Mutations in a minibinder against a bacterial CGGC domain protein

The binder covered a surface of a bacterial CGGC domain protein made of a run of cysteines, a proline-rich loop and parts of the neighbouring helices. Aromatic and aliphatic side chains made much of this patch hydrophobic, with charged and polar groups alongside them. All structures and binding outcomes described here were computed, and none was measured in an experiment.

Target sequence: MSKLVVVIQCDIVTKRCSGYACMNTFVNRKDTFADYPPDTRFLMMTCGCCCGAGLSAKLENLAKKLKKYGDAKENVTIHFASCIVSDSYHRPPCPFRNYMAQIIERKGYPLVHGTYISRMTEEKRKQGTYHAL

Starting binder sequence: GRKREFLEIIKQFIAAFENKRYDDIEFTKENLKNVIEYFKRFMERNGFDDGFRKIIKKLMAEVSKDDGEFKEIIEILKEFFNF

Modelled complex:
């Protein structure tokens, strides 16, 4: 089985976010996805709820499904979507990200912080810092 | 908008604690301080009303106590839903 990238998106943000930027960045092997082989597979899921309360159960389900379909846990790399890790000024990074990272590590998955790198968000933040303050 | 998102985060945090869905790894006092600082920062960046500011002040005071209780923080967080 080829590598599998699993993107964890903020459950709350998915109410207003299509996930397109994360998928498109992966398909084009941009930003945090630059080094993945062309045959790498893609899965998006949510964190389950705030504070990571459901994340352990979702990761246990993932491990069970990988085994059922003859896949290997060793092929999986988890990414926190940029909605969890980025500081977009109006929405600080998810306060539970470190707690969730501990859960992911305990379940035995490598974790990459981020998906796309938003140049417009970074420029607006720098401009807001210099202009809004 | 951002206010609805803010309140949803708080609501889900309260629910997770009360339904004991957080138990695989201990949620520490340091984690709790970071969460409350996040709510303060989120509110400040979005200009929410004075009622929310008073609740954040209560949260900051309680989490700063050496004997501050997680249970008390949860009860204060519920005040966001009394408006």
């Amino acid at each position: 089985m080829s590598k599998l990238v699993v993107v964890i998106q903020c459950d709350i943000v998915t109410k207003r976010c299509s996930g397109y930027a994360c998928m498109n960045t992966f398909v084009n092997r941009k930003d945090t996805f630059a080094d993945y082989p062309p045959d790498t597979r893609f899965l998006m899921m949510t964190c389950g709820c705030c504070c990571g309360a459901g994340l352990s159960a979702k990761l246990e389900n993932l491990a069970k499904k990988l085994k059922k379909y003859g896949d290997a846990k060793e092929n999986v790399t988890i990414h926190f979507a940029s909605c969890i890790v980025s500081d977009s000024y109006h929405r600080p990074p998810c306060p539970f990200r470190n707690y969730m990272a501990q859960i992911i590590e305990r379940k035995g998955y490598p974790l990459v912080h981020g998906t796309y790198i938003s140049r417009m968000t970074e420029e607006k933040r720098k401009q807001g810092t210099y202009h809004a303050l | 908008g951002r206010k609805r998102e803010f309140l949803e985060i708080i609501k889900q945090f309260i629910a997770a604690f009360e339904n004991k869905r957080y138990d695989d790894i201990e949620f520490t006092k340091e984690n709790l301080k970071n969460v409350i600082e996040y709510f303060k920062r989120f509110m400040e960046r979005n200009g929410f009303d004075d009622g929310f500011r008073k609740i954040i002040k209560k949260l900051m005071a309680e989490v700063s106590k050496d004997d501050g209780e997680f249970k008390e923080i949860i009860e204060i967080l519920k005040e966001f839903f009394n408006f």

The 83-residue binder met the target with two helices and adjoining loops. Its first helix lay against target I12, R16, the cysteines and F96, the following loop covered target Y99, and its second helix ran along target P92 and P95. Each variant was made from the working design, meaning the best one so far, and compared with it. At first this was the starting sequence.

E26I replaced a binder loop glutamate that only grazed target Y99. The predicted effect was strongly negative. The variant could not be placed on the target with confidence. So slight a contact does not explain this, though a β-branched, hydrophobic residue may have disturbed the shape of the loop.

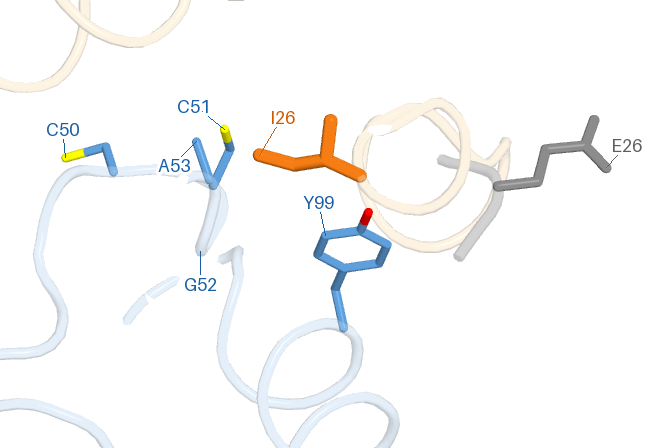
E26I laid onto the earlier design's pose, with the old side chain in gray, the new one in orange and target C50, C51, G52, A53 and Y99 in blue. Only one of the repeated predictions is pictured each time, with dashes for its possible hydrogen bonds; the description keeps to bonds found in a majority of the models.

D24G removed the side chain of an aspartate in the same loop, which had marginal contact with target R106. The predicted effect was neutral, and the mutation was not kept. Glycine stayed at the fringe of R106, while small changes elsewhere brought binder D23 against target S56. The carboxylate was apparently dispensable.

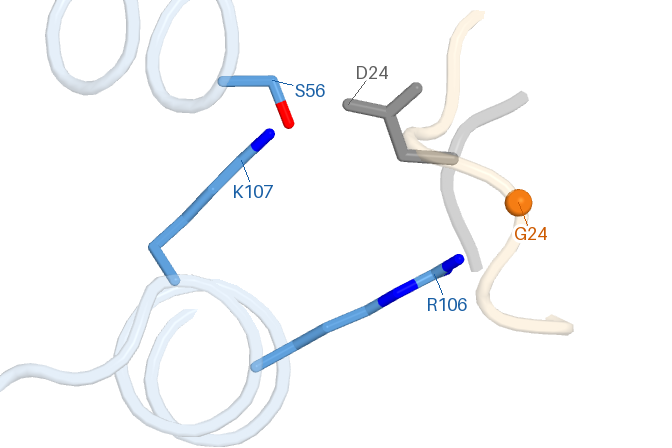
D24G with target S56, R106 and K107.

D24V put valine in place of that same aspartate at the edge of target R106. This had a large negative effect on predicted binding. The binder shifted, with V24 settling against target C51, F96 and Y99, while binder I9 left target I12 and C50. The added hydrophobic group may have competed for the aromatic patch and drawn the binder into a poorer arrangement.

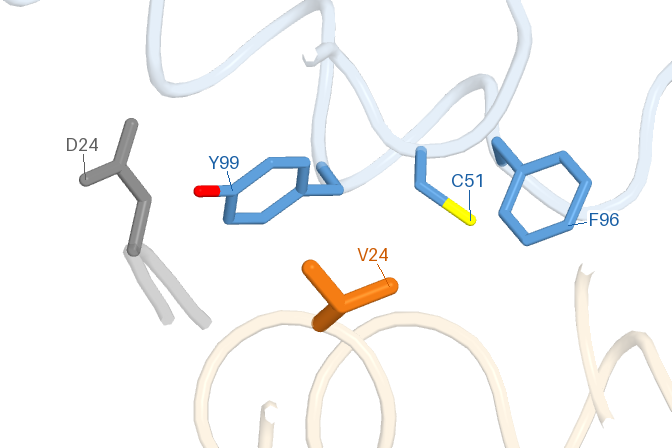
D24V with target C51, F96 and Y99, the old binder laid onto the new pose.

E5K reversed the charge of a first-helix glutamate that rested on target I12 and formed a salt bridge with target R16. The effect was predicted to be sharply negative, and no reliable binding arrangement emerged. Lysine probably turned an attraction to the arginine into repulsion.

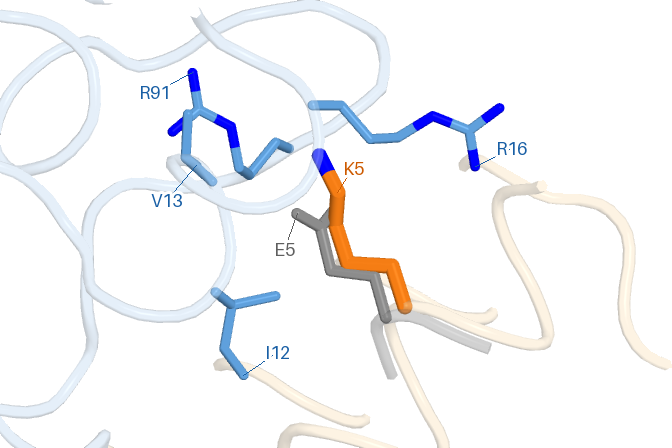
E5K with target I12, V13, R16 and R91.

Q12V changed a first-helix glutamine that lay against target I12, C49 and C50 and hydrogen-bonded to the C50 backbone. A strongly negative predicted effect followed, with the binder's position left uncertain. Valine is shorter and has no amide, so loss of the hydrogen bond was a plausible cause.

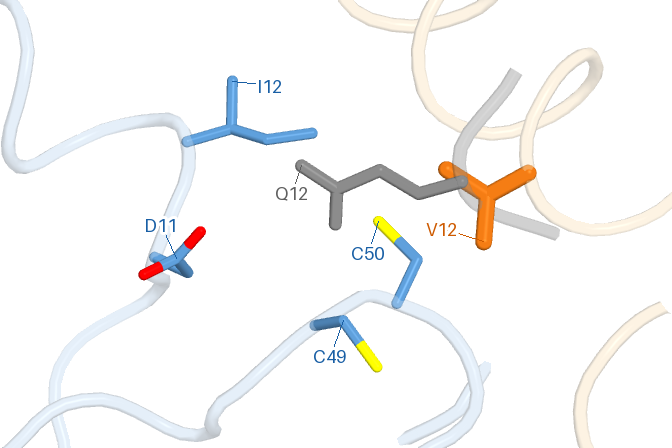
Q12V laid onto the earlier design's pose, with target D11, I12, C49 and C50.

V35T introduced a hydroxyl at a second-helix valine that touched target P95 and F96. Predicted binding was essentially unchanged, so valine stayed. Threonine held the contact with F96 but not with P95. Its similar size and branching probably let it fill most of the same space.

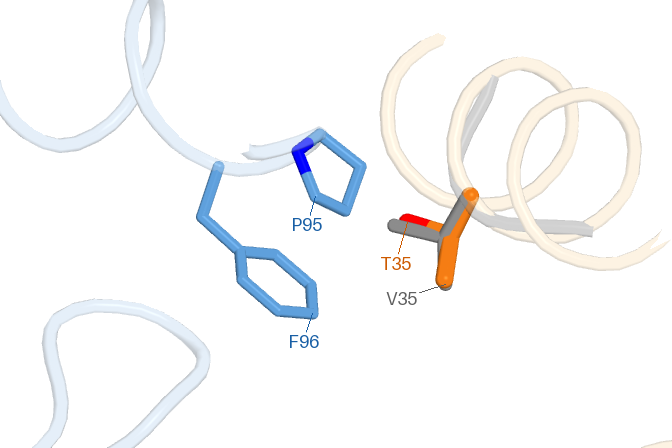
V35T with target P95 and F96.

I9F enlarged a first-helix residue seated against target I12 and C50. The predicted effect was negative. Phenylalanine kept both partners and also reached target P95 and F96, so the contacts alone do not account for the result. The ring may have crowded a space that isoleucine already filled adequately.

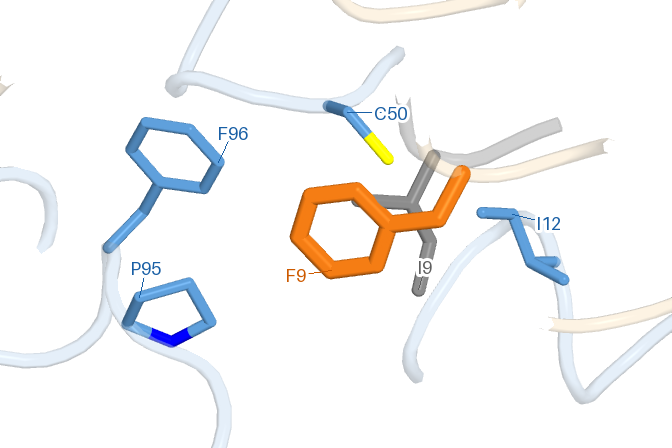
I9F with target I12, C50, P95 and F96.

F27W placed a larger ring system at the binder loop position that sat on target F96 and Y99. The prediction showed a negative effect. Tryptophan touched target C51 and F96 but no longer Y99, which suggested that spanning both target aromatics mattered more than offering extra surface.

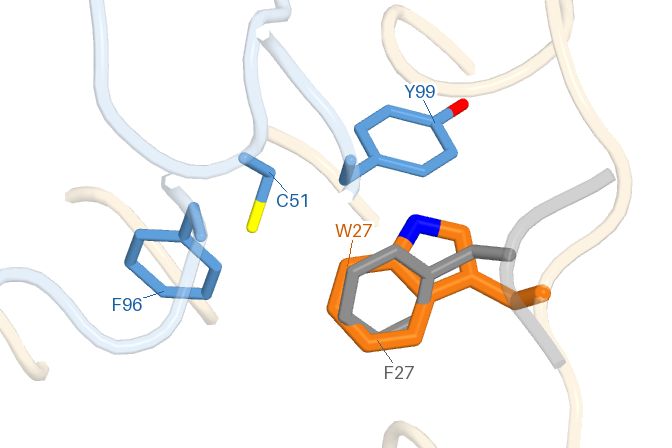
F27W with target C51, F96 and Y99.

Q12I substituted isoleucine for the binder glutamine that bonded to the target C50 backbone and touched target I12 and C49. Its predicted effect was strongly negative, and the complex could not be modelled with confidence. Being larger than valine did not help. Both residues lack a side-chain hydrogen-bonding group, and both are β-branched, which suits a helix less well, so either feature could have been responsible.

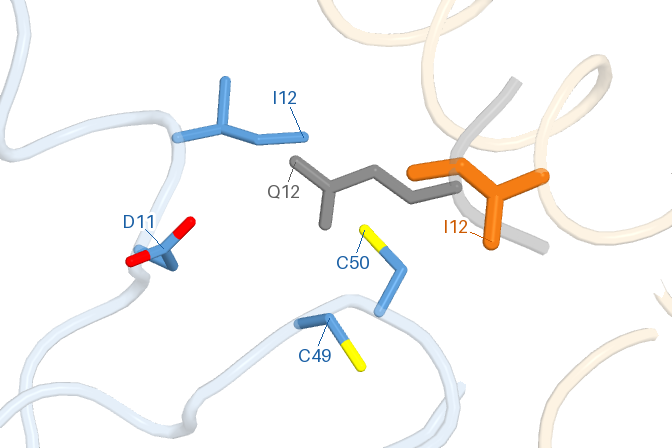
Q12I laid onto the earlier design's pose, with target D11, I12, C49 and C50.

D24Y swapped the binder loop aspartate that skirted target R106 for an aromatic residue. The modelled effect was heavily negative, with no dependable placement of the binder. Taken with the glycine and valine variants, this suggested that the position could do without a side chain but accommodated hydrophobic bulk poorly.

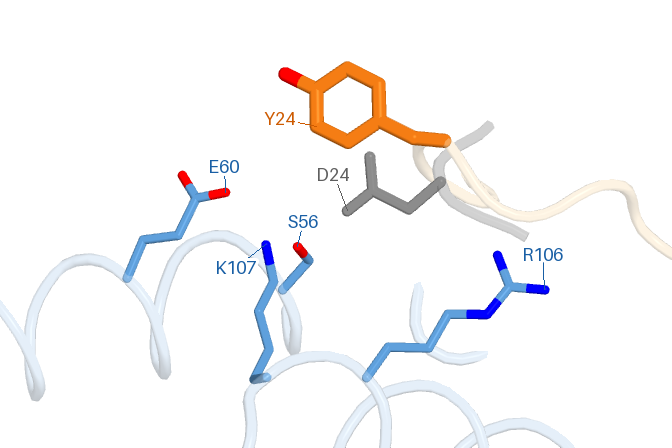
D24Y with target S56, E60, R106 and K107.

N34E lengthened and charged a second-helix residue that only brushed target P95. The predicted effect was positive, and this variant became the working design. E34 lay against target N98 and hydrogen-bonded to it. Elsewhere, binder I9 gained contact with target F96 and binder N31 with target Y99. Binder R2 was no longer close to the like charge of target R16, and binder Q12 lost touch with target I12. The longer side chain probably helped by reaching a polar partner that asparagine had not engaged.

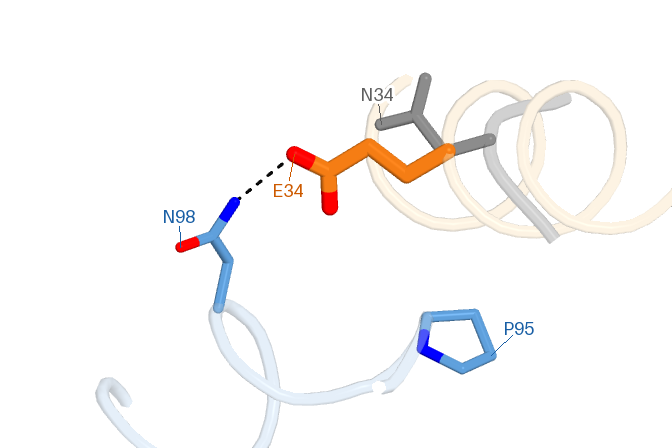
N34E with target P95 and N98.

R45L, made with N34E in place, altered the end of the binder's second helix. There the arginine formed a salt bridge with target D87 and hydrogen-bonded to the target S88 backbone, while its own backbone bonded to target H90. The mutation had a negative predicted effect and was dropped. Leucine retained the backbone bond and leaned on target H90 and P92, and binder R41 took over the pairing with D87. These contacts apparently did not make up for the polar interactions of the original side chain.

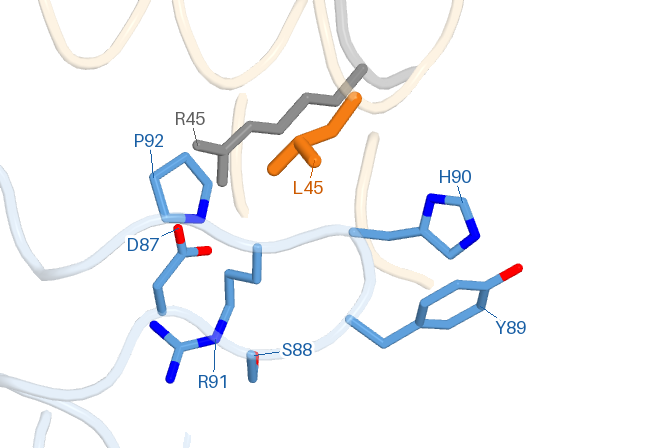
R45L with target D87, S88, Y89, H90, R91 and P92.

E5D shortened the binder glutamate that touched target I12 and paired with target R16. In the prediction, the effect was negative. Aspartate formed salt bridges with target R16 and R91 but gave up I12, and the bridge from binder R45 to target D87 also disappeared. Charge alone therefore seemed insufficient, and glutamate's extra length probably let it meet R16 without disturbing other contacts.

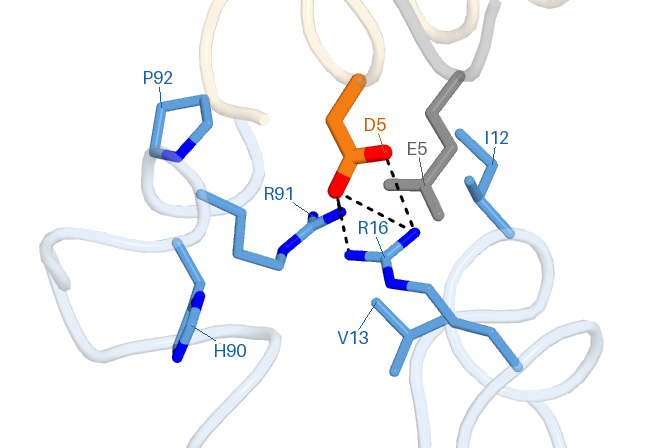
E5D with target I12, V13, R16, H90, R91 and P92.

E26K reversed the charge of the binder loop glutamate lying just within reach of target Y99. The predicted effect was negligible, and the working design kept glutamate. Lysine likewise hardly met Y99, although binder D23 now touched that tyrosine and made a backbone hydrogen bond to it. Set beside E26I, this suggested that a flexible, polar side chain mattered here more than the sign of its charge.

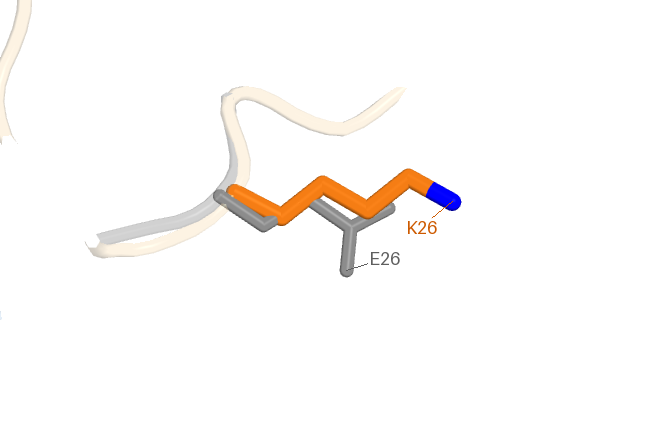
E26K, with no target residue near enough to be drawn.

R2F replaced an arginine near the start of the binder's first helix that rested against target H90 and hydrogen-bonded to it. The effect on predicted binding was positive, and R2F joined N34E in the working design. Phenylalanine lost the hydrogen bond but lay against both H90 and target R91. A neutral ring can pack on histidine and arginine side chains, and it probably suited this arginine-rich part of the target better than another positive charge.

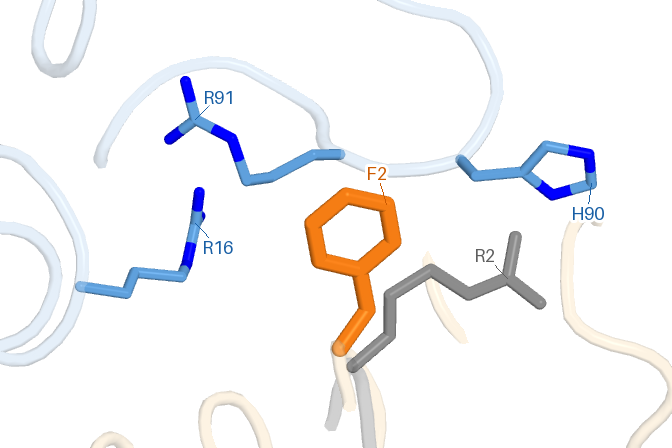
R2F with target R16, H90 and R91.

F27L exchanged the binder loop ring spanning target F96 and Y99 for a smaller aliphatic group. The predicted effect came out negative, and phenylalanine was retained. Leucine reached only Y99, and binder I9 also lost its contact with F96. Tryptophan and leucine had each given up one of the two aromatics, so phenylalanine appeared to have the shape to hold both.

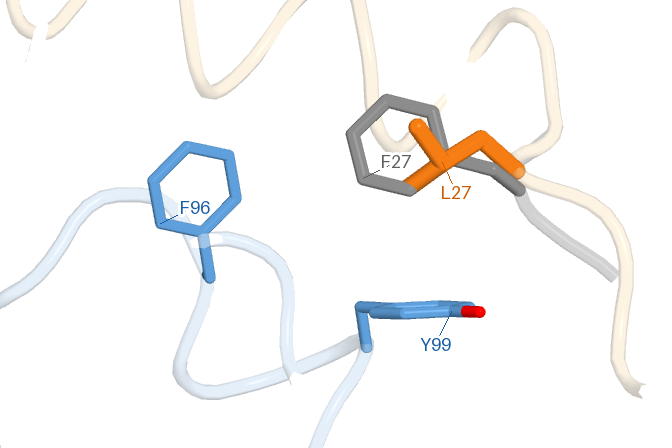
F27L with target F96 and Y99.

F13Y added a hydroxyl to the first-helix phenylalanine set against target C51 and F96. A large negative effect was predicted, and the mutation was discarded. Tyrosine touched the same residues, so the contacts offered no explanation. One possibility was that the hydroxyl became buried in hydrophobic surroundings without a hydrogen-bond partner.

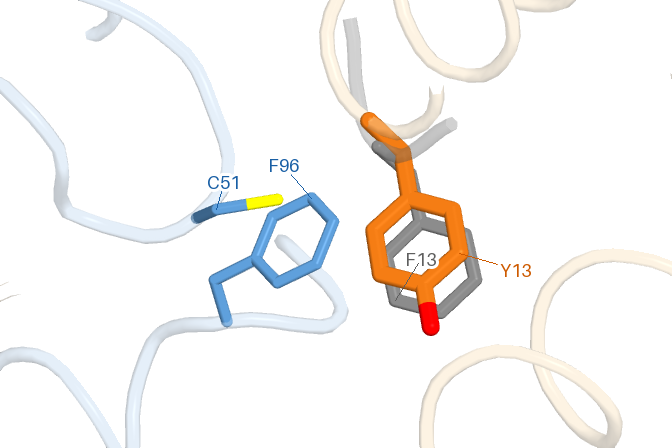
F13Y with target C51 and F96.

The best design overall was R2F+N34E. Its predicted binding was far better than that of the starting design, and its interface was modelled with confidence.

Final binder sequence: GFKREFLEIIKQFIAAFENKRYDDIEFTKENLKEVIEYFKRFMERNGFDDGFRKIIKKLMAEVSKDDGEFKEIIEILKEFFNF

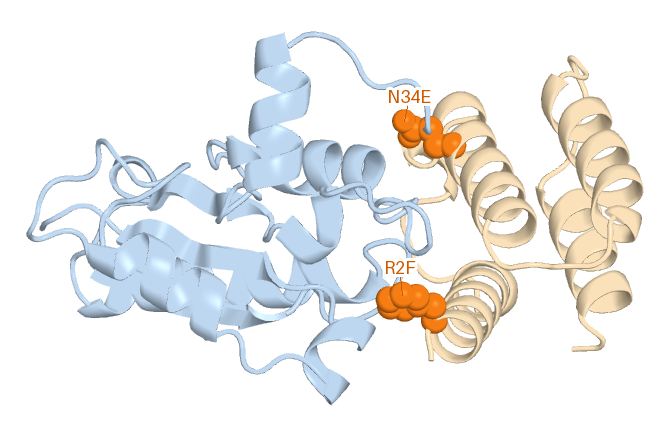
The whole final complex, with the target in pale blue, the binder in pale orange and the side chains changed by R2F+N34E as orange spheres.

Against this target, the predictions favored a closely fitted hydrophobic centre. Binder I9, F13, F27 and V35 gathered around target F96 and between them also covered target C50, C51, P95 and Y99, while binder Y38 and F42, which were not varied, lay on the proline-rich loop. Among the residues tried, isoleucine was preferred at binder position 9 and phenylalanine at 13 and 27, whereas 35 accepted valine or threonine.

Around that centre, the predictions favored polar side chains long enough to reach specific partners: binder E5 for target R16, binder Q12 for the target C50 backbone, binder E34 for target N98 and binder R45 for target D87. At binder position 2, beside target H90 and R91, they preferred a neutral aromatic ring to arginine.

The binder changes to avoid, by the same predictions, were shortening or reversing the acid at 5, putting aliphatic residues at 12 or 45, placing a ring at 9, resizing the side chain at 27 and adding a hydroxyl at 13. Loop positions 24 and 26 tolerated glycine and lysine respectively, but hydrophobic replacements there were strongly disfavored, even though the original residues scarcely met the target.